Editing an antibody against a CPXCG cysteine-rich protein

The starting design is an antibody Fv, a pair of heavy and light variable domains, whose loops sit across two strands of its target and the turn between them. That target is a CPXCG motif-containing cysteine-rich protein from Gammaproteobacteria. Every structure and outcome here comes from computer predictions assessed at the interface, and none is measured.

Target sequence: MDSQSESFDGYLKEKDIECPNCGEIISIIIDQTIKIQEYTEDCSVCCQAMIIRVNLDDEFNQLSISNETDPF

Starting design: VH: QVQLVQSGAEVKKPGASVKVSCKASGYISTNYGIHWVRQAPGQRLEWMGWINPSSGNTRYSQKFQDRVTITRDTSTTTAYMELSSLRSEDTAVYYCALGILNSDIGTPYIWGQGTMVTVSS VL: DIVMTQSPDSLAVSLGERATINCKSSQSVVYSPSGNNYLAWYQQKPGQPPNLLIYWASTRASGVPDRFSGSGSGTDFTLTISSLQAEDVAVYYCHQYLSYPRTFGGGTKVEIK

Predicted complex (target, then binder):
Amino acid sequence: MDSQSESFDGYLKEKDIECPNCGEIISIIIDQTIKIQEYTEDCSVCCQAMIIRVNLDDEFNQLSISNETDPF
Amino acid sequence: QVQLVQSGAEVKKPGASVKVSCKASGYISTNYGIHWVRQAPGQRLEWMGWINPSSGNTRYSQKFQDRVTITRDTSTTTAYMELSSLRSEDTAVYYCALGILNSDIGTPYIWGQGTMVTVSS
Amino acid sequence: DIVMTQSPDSLAVSLGERATINCKSSQSVVYSPSGNNYLAWYQQKPGQPPNLLIYWASTRASGVPDRFSGSGSGTDFTLTISSLQAEDVAVYYCHQYLSYPRTFGGGTKVEIK
């Protein structure tokens, strides 16, 4: 494995999540070459916005999925 | 580490309502859902609904949708399940259960102790 | 609704022997984009809430002894207890968590023969 915590494909990791709005299982793709990210993605089922927060340097909480207005 | 503590047993008459509480204690560092599941004596577990305590968003089993309301109080980290128009068939143990939204496990893995609700004439 | 059917309804097994429990779902519990099986196994002892044993069909939850294993995919799943212990007397439930409403099997009661 290289010096990054990457999957076999090197930089993209597919992750199943539960939508915080509707509870449905959906897939997102995380670019593991970027250690800290925050972006909005629409749920493919309910179409509501989700805030995706990635922090690969966080030992306990590398991925956080929240509602658009959630103060999380 | 995280524990779910439910309110005590209840005895109700047909037609009444019951509201069961589920208090989360301990630290939860990520988004989670609270599920409500019941079990009538000698029968299988039956999923009733779910709440995201952060947003208050809910999802109900169609079977219970007309009679169940799931709510929460963020200041006390407590979820509530209210079932109205009770019938004798609603006699069951009612559980709350916690699952993490990021699907590492995906299924509830922390369960409350259960609340027995008895509906009798 | 995805119907979960377990067999047998009850099972008596001698201490140290293998117990095998089957679960069939009426529809696939695979999430197609990832290939993950959204199938769990729970153990429930009298007077206690369910306890998670297996998730994703074959992954043992933290603290679960190695004698518990899950296998199968799609619609057909098996829980195996390789060497039954006295503390394994319980009712075992399979559970699908792919689709709403979430559903459970009817349970399999495991007893000492």

Numbering is sequential along each chain. Heavy Trp50, Asn52, Asn57 and Arg59 surround the target's turn from Pro20 to Gly23, while heavy Leu101 rests on target Glu18 and Pro20. Light Tyr31 and Tyr38 cover target Asp16 and Ile25. Salt bridges join heavy Asp104 to target Lys15, heavy Arg59 to target Glu24, and light Arg102 to target Glu18. Each round edits the best design so far, called the template.

In round 1, variant heavy S29Y has a predicted affinity similar to the template's. Ser29, in the first heavy loop, only grazes target Asn61 and Phe72, and the larger tyrosine finds no lasting contact. The edit is not kept.

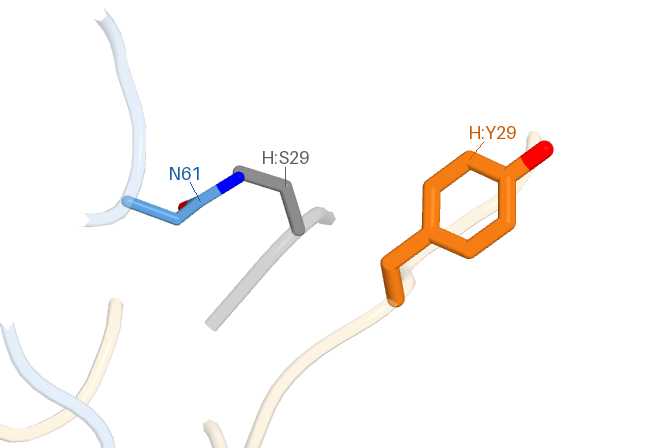
Heavy S29Y near target Asn61, with the old side chain in gray, the new one in orange and the target in blue. Each close-up shows one of several predicted models, with close polar atoms joined by dashes; the discussion ignores those that don't recur across predictions.

Carrying heavy D104N and light Y38I in round 2, the binder is predicted to interact far more weakly than the template. Asparagine removes the charge that pairs with target Lys15. Isoleucine replaces a tyrosine that hydrogen-bonds to target Asp16 and lies against it and Ile25. Either loss could matter, but the variant cannot be placed reliably, and both edits are dropped.

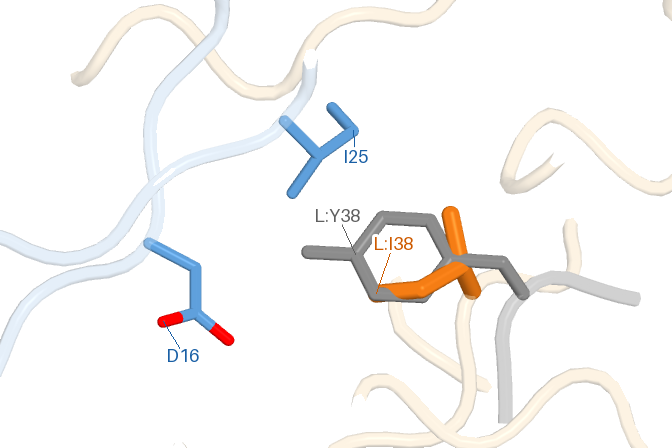
Light Y38I with target Asp16 and Ile25.

The expected effect of heavy N102D in round 3 is that binding gets neither stronger nor weaker. This asparagine in the third heavy loop skims target Asp16, Ile17 and Leu63. Aspartate makes a backbone hydrogen bond to target Lys15 and settles against Leu63 and Ile65. The cost of putting a charge beside hydrophobic side chains may cancel those gains. The template stays.

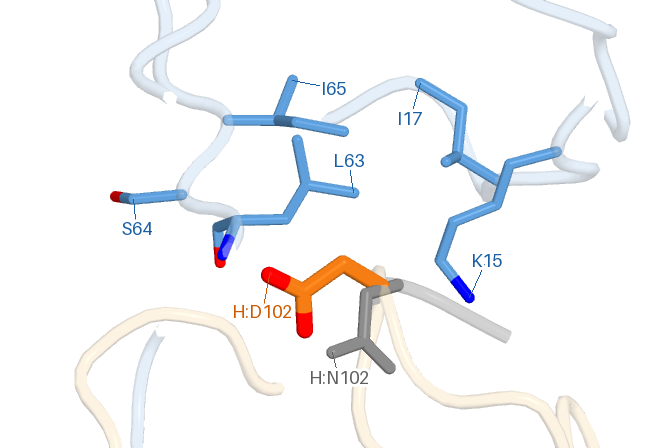
Heavy N102D with target Lys15, Ile17, Leu63, Ser64 and Ile65.

In round 4, variant heavy S103L has higher predicted affinity than the template. Serine hardly reaches target Asp16, whereas leucine lies across Asp16, Ile17, Glu18 and Ile25, probably burying surface on both strands. Heavy Asn31 also gains contacts with target Ser64 and Ile65, and target Glu18 trades its salt bridge with light Arg102 for a hydrogen bond with heavy Trp50. This variant becomes the template.

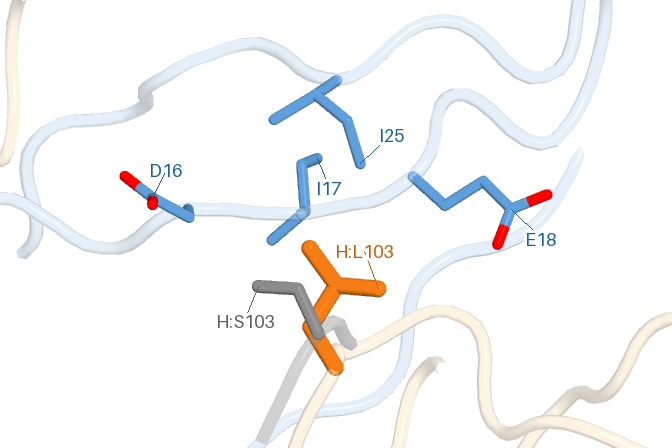
Heavy S103L with target Asp16, Ile17, Glu18 and Ile25.

With heavy L101R and light Y31L in round 5, the modelled interaction is far weaker than the template's. Heavy Leu101 pairs its backbone with target Glu18 and presses on Glu18 and Pro20, a spot that may not accommodate a long, charged arginine. Light Tyr31 covers target Asp16, Ile25 and Ile26 and hydrogen-bonds to the backbone of Ser27. No trustworthy pose shows what the replacements do, and neither is kept.

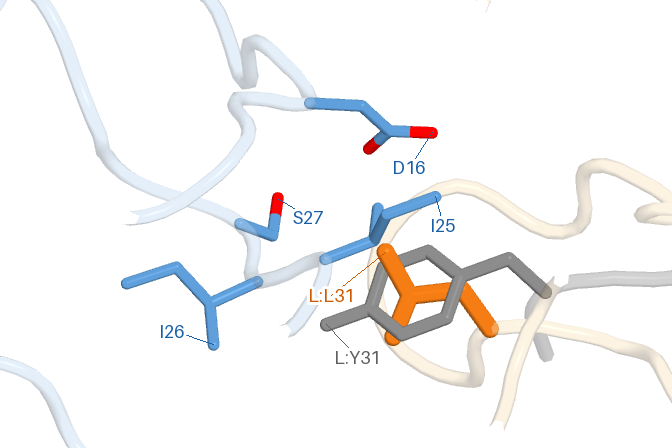
Light Y31L with target Asp16, Ile25, Ile26 and Ser27.

The predicted effect of light Y31M in round 6 is that binding gets weaker. Methionine still touches target Ile25 and Ile26, but gives up the Asp16 contact and has no hydroxyl for the Ser27 backbone. Light Pro33 reaches target Glu14 and the light Arg102 salt bridge returns, while heavy Asn57 loses a hydrogen bond to target Asn21. Hydrophobic contact alone seems a poor substitute for tyrosine, which stays.

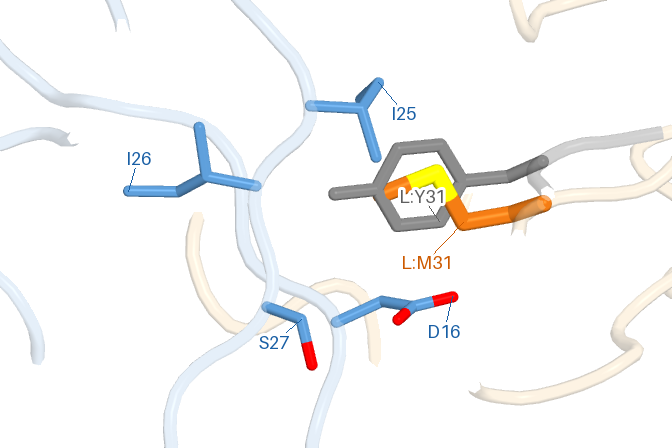
Light Y31M with target Asp16, Ile25, Ile26 and Ser27.

In round 7, the variant with heavy T30V and L103V has lower computed affinity than the template. Heavy Thr30 hydrogen-bonds to target Asn61 and the backbone of Leu63, and valine, similar in shape but without a hydroxyl, holds neither. At heavy 103, valine appears too short to keep leucine's contacts across the strands. Both sites let go, so either could explain the drop. The pair is discarded.

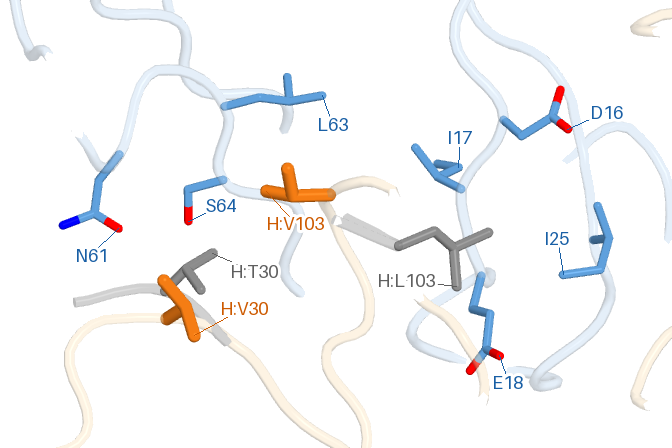
Heavy L103V and T30V with target Asp16, Ile17, Glu18, Ile25, Asn61 and Leu63.

Carrying light Y31L alone in round 8, the binder forms a weaker predicted interaction than the template. Leucine keeps only the contact with target Asp16, and a new touch between light Pro33 and target Ser27 does not make up the difference. The edit is dropped. Round 5 falls further from the same template, which suggests that heavy L101R does additional harm there.

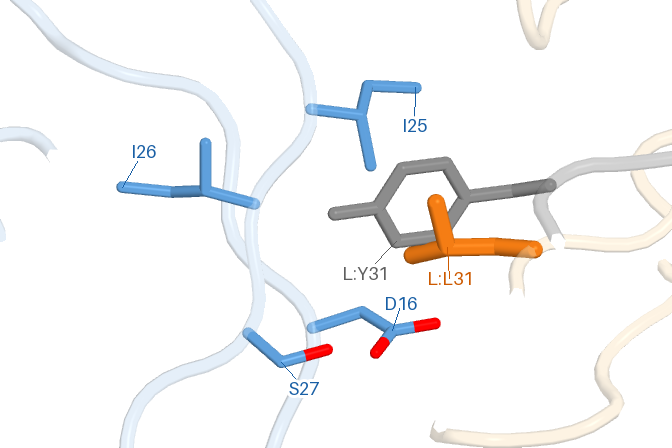
Light Y31L beside target Asp16, Ile25, Ile26 and Ser27.

The expected effect of heavy L103I with light L98F in round 9 is weaker binding. Isoleucine branches closer to the backbone than leucine, which could disturb its fit on the strands. Phenylalanine adds bulk in the third light loop, where Leu98 only brushes target Ile25. The variant's placement is uncertain, so contacts cannot settle the cause, and the template stands.

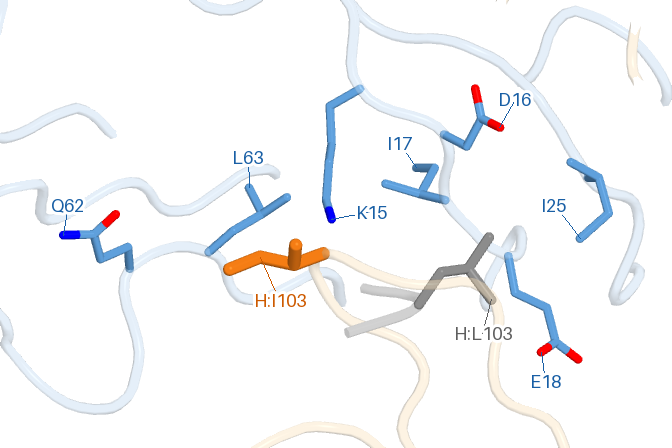
Heavy L103I, with the variant laid onto the earlier design's pose, near target Asp16, Ile17, Glu18 and Ile25.

In round 10, the variant with heavy S55L and L103I has lower predicted affinity than the template. Here isoleucine reaches the same target residues as heavy Leu103. In the second heavy loop, Ser55 loses its hydrogen bond to target Asn67, and its replacement leans on Pro20, Asn21 and Asn67. Nearby, heavy Trp50, Asn57 and Arg59 each lose a contact, so the added bulk may unsettle the grip on the turn. Neither edit is isolated, and neither is kept.

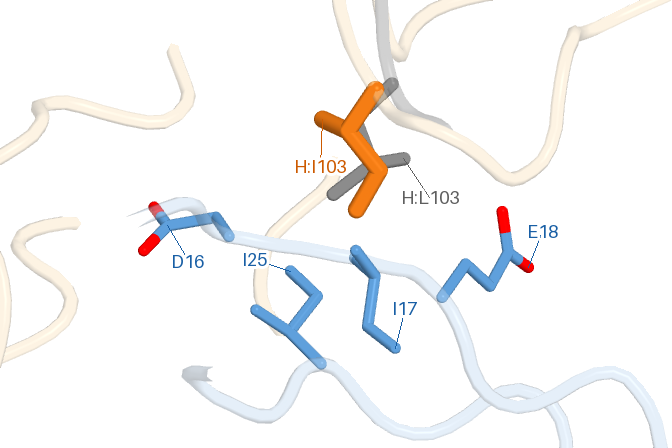
Heavy L103I with target Asp16, Ile17, Glu18 and Ile25.

With heavy T30W and light N36Y in round 11, the modelled interaction is weaker than the template's. Tryptophan forfeits threonine's hydrogen bonds to target Asn61 and Leu63 without finding a stable partner. Tyrosine merely grazes target Asp16, to which light Asn36 hydrogen-bonds. Heavy Asn31 also slips off target Ile65. Trading small polar groups for rings seems to buy nothing here, and the template stays.

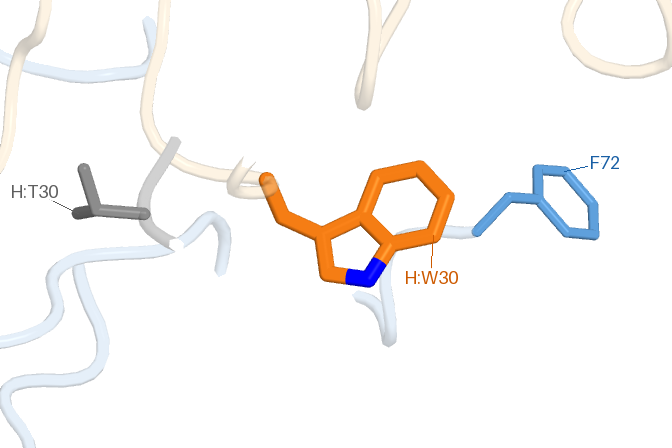
Heavy T30W near target Phe72, with the old binder laid onto the new pose.

The predicted effect of heavy W50N with light Y31I in round 12 is that binding gets much weaker. Heavy Trp50 covers target Cys22 and Gly23 and hydrogen-bonds to Glu18, while light Tyr31 spans the strands. Removing both rings plausibly loosens separate parts of the interface, though there is no dependable pose to confirm it. Both edits are dropped.

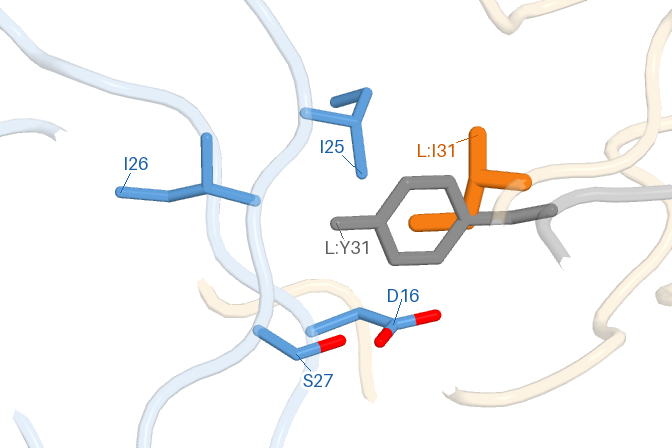
Light Y31I with target Asp16, Ile25, Ile26 and Ser27.

In round 13, the variant with heavy I28T and P108L has higher computed affinity than the template. Neither position holds the target before or after. Light Arg102 regains its salt bridge to target Glu18, while heavy Trp50 loses its bond to that residue and heavy Asn31 leaves target Ser64 and Ile65. These contacts do not clearly explain the gain, although replacing proline might let the third heavy loop settle differently. Both edits join the template.

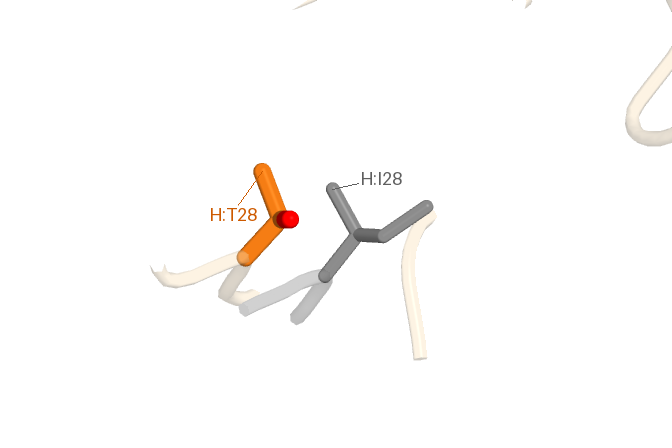
Heavy I28T, with no target residue close enough to be drawn.

Carrying heavy G33F and D104E in round 14, the binder forms a stronger predicted interaction than the template. Where glycine makes no lasting contact, phenylalanine lies against target Glu18, Pro20 and Gly23. Glutamate preserves the salt bridge to target Lys15 with a longer reach. Heavy Leu103 now pairs its backbone with that of target Asp16, and heavy Asn31 packs against target Ile65 and bonds to its backbone. Filled space and better backbone pairing may both contribute, and the edits enter the template together.

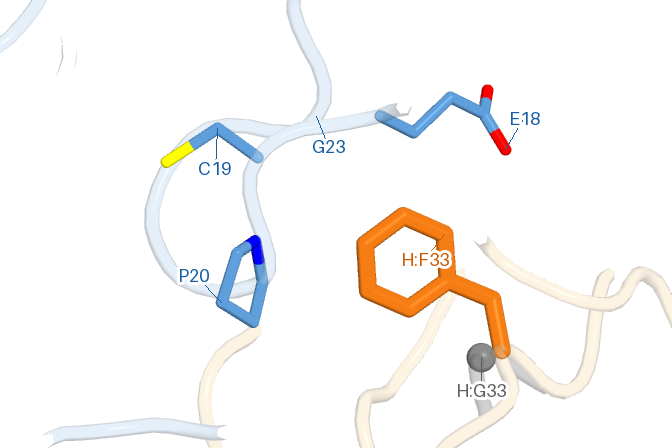
Heavy G33F with target Glu18, Cys19, Pro20 and Gly23.

The expected effect of heavy L103Y with light L98M in round 15 is weaker binding. Tyrosine abandons leucine's packing and its backbone bond to target Asp16, ending up only faintly in touch with target Phe60 and Asn61. Methionine sits more closely on target Ile25, but among other shifts heavy Phe33 loses target Glu18. The tyrosine ring may be too large for leucine's place. Neither edit is kept.

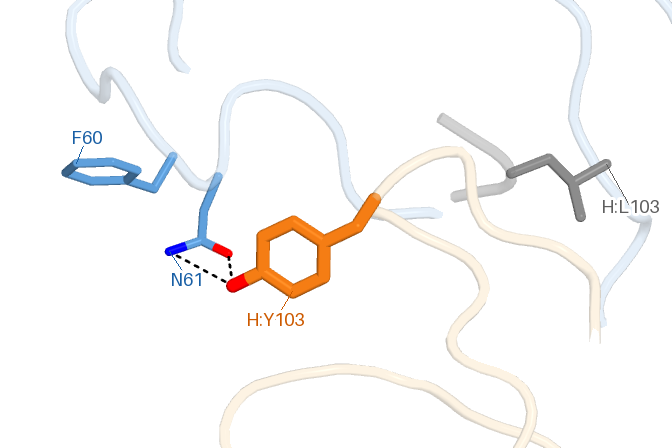
Heavy L103Y near target Phe60 and Asn61, with the old binder laid onto the new pose.

In round 16, the variant with heavy F33I and light L98V has a predicted affinity similar to the template's. Isoleucine loses the ring's contacts with target Glu18, Pro20 and Gly23, and valine, like leucine, scarcely meets target Ile25. Heavy Asn57 loses its bond to target Asn21, but heavy Asn102 and Ile105 pick up target Asn61, perhaps compensating. The template stays, though this result cautions against crediting round 14 to phenylalanine alone.

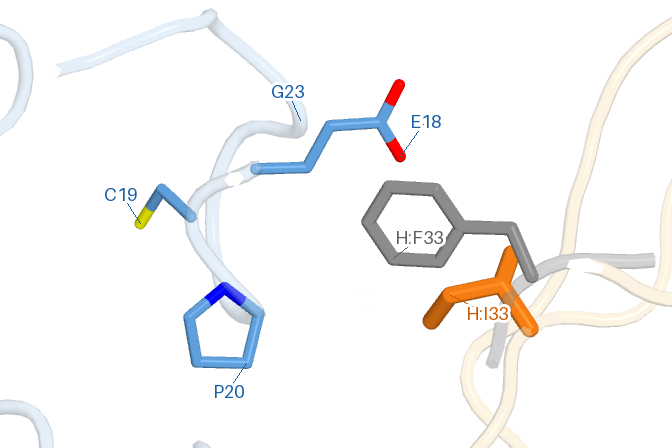
Heavy F33I with target Glu18, Cys19, Pro20 and Gly23.

With heavy L103I and light Y31L in round 17, the modelled interaction is weaker than the template's. Isoleucine keeps none of heavy Leu103's contacts. Light Leu31 touches target Asp16 and Ile25, but loses Ile26 and the hydrogen bonds to the Ile25 and Ser27 backbone. Heavy Asn31 and Asn57 shed contacts too. Both chains appear to loosen their hold, and the edits are dropped.

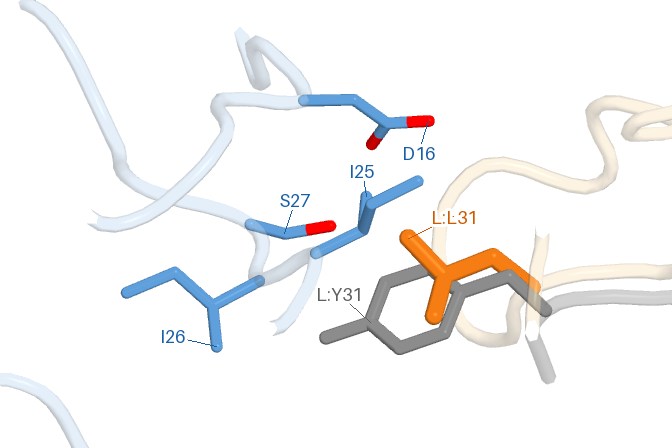
Light Y31L alongside target Asp16, Ile25, Ile26 and Ser27.

The best design overall is the template from round 14, carrying heavy I28T, G33F, S103L, D104E and P108L with an unchanged light chain. It is predicted to bind far better than the starting design, and its interface is modelled with confidence.

Final design: VH: QVQLVQSGAEVKKPGASVKVSCKASGYTSTNYFIHWVRQAPGQRLEWMGWINPSSGNTRYSQKFQDRVTITRDTSTTTAYMELSSLRSEDTAVYYCALGILNLEIGTLYIWGQGTMVTVSS VL: DIVMTQSPDSLAVSLGERATINCKSSQSVVYSPSGNNYLAWYQQKPGQPPNLLIYWASTRASGVPDRFSGSGSGTDFTLTISSLQAEDVAVYYCHQYLSYPRTFGGGTKVEIK

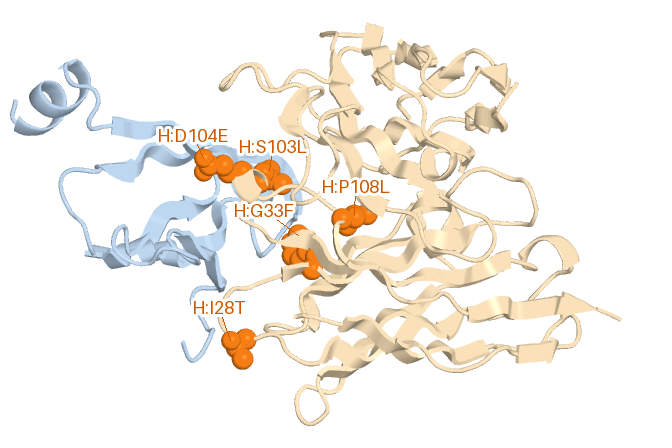
The final complex, with the target in pale blue, the binder in pale orange and the side chains that differ from the start as orange spheres.

Against this target, the predictions favor a third heavy loop that pairs its backbone with target Asp16 and Glu18 and covers the neighbouring surface with leucines at heavy 101 and 103. Leucine at heavy 103 is the only gain traced to a single edit. Variants with valine, isoleucine or tyrosine there all fare worse, though each carries a second change. At light 31 the predictions favor tyrosine, whose ring and hydrogen bonding neither methionine nor leucine replaces.

Around that core, the favored design keeps aromatic residues at heavy 50 and light 38, small polar ones at heavy 30, heavy 55 and light 36, and an acid at heavy 104 facing target Lys15, all preferences inferred from paired edits. Arginines at heavy 59 and light 102, never varied, meet target Glu24 and Glu18. Phenylalanine at heavy 33 fits the turn but seems replaceable. The changes to avoid are arginine at heavy 101, stripping the rings from light 31, light 38 or heavy 50, and adding bulk at the expense of an existing hydrogen bond.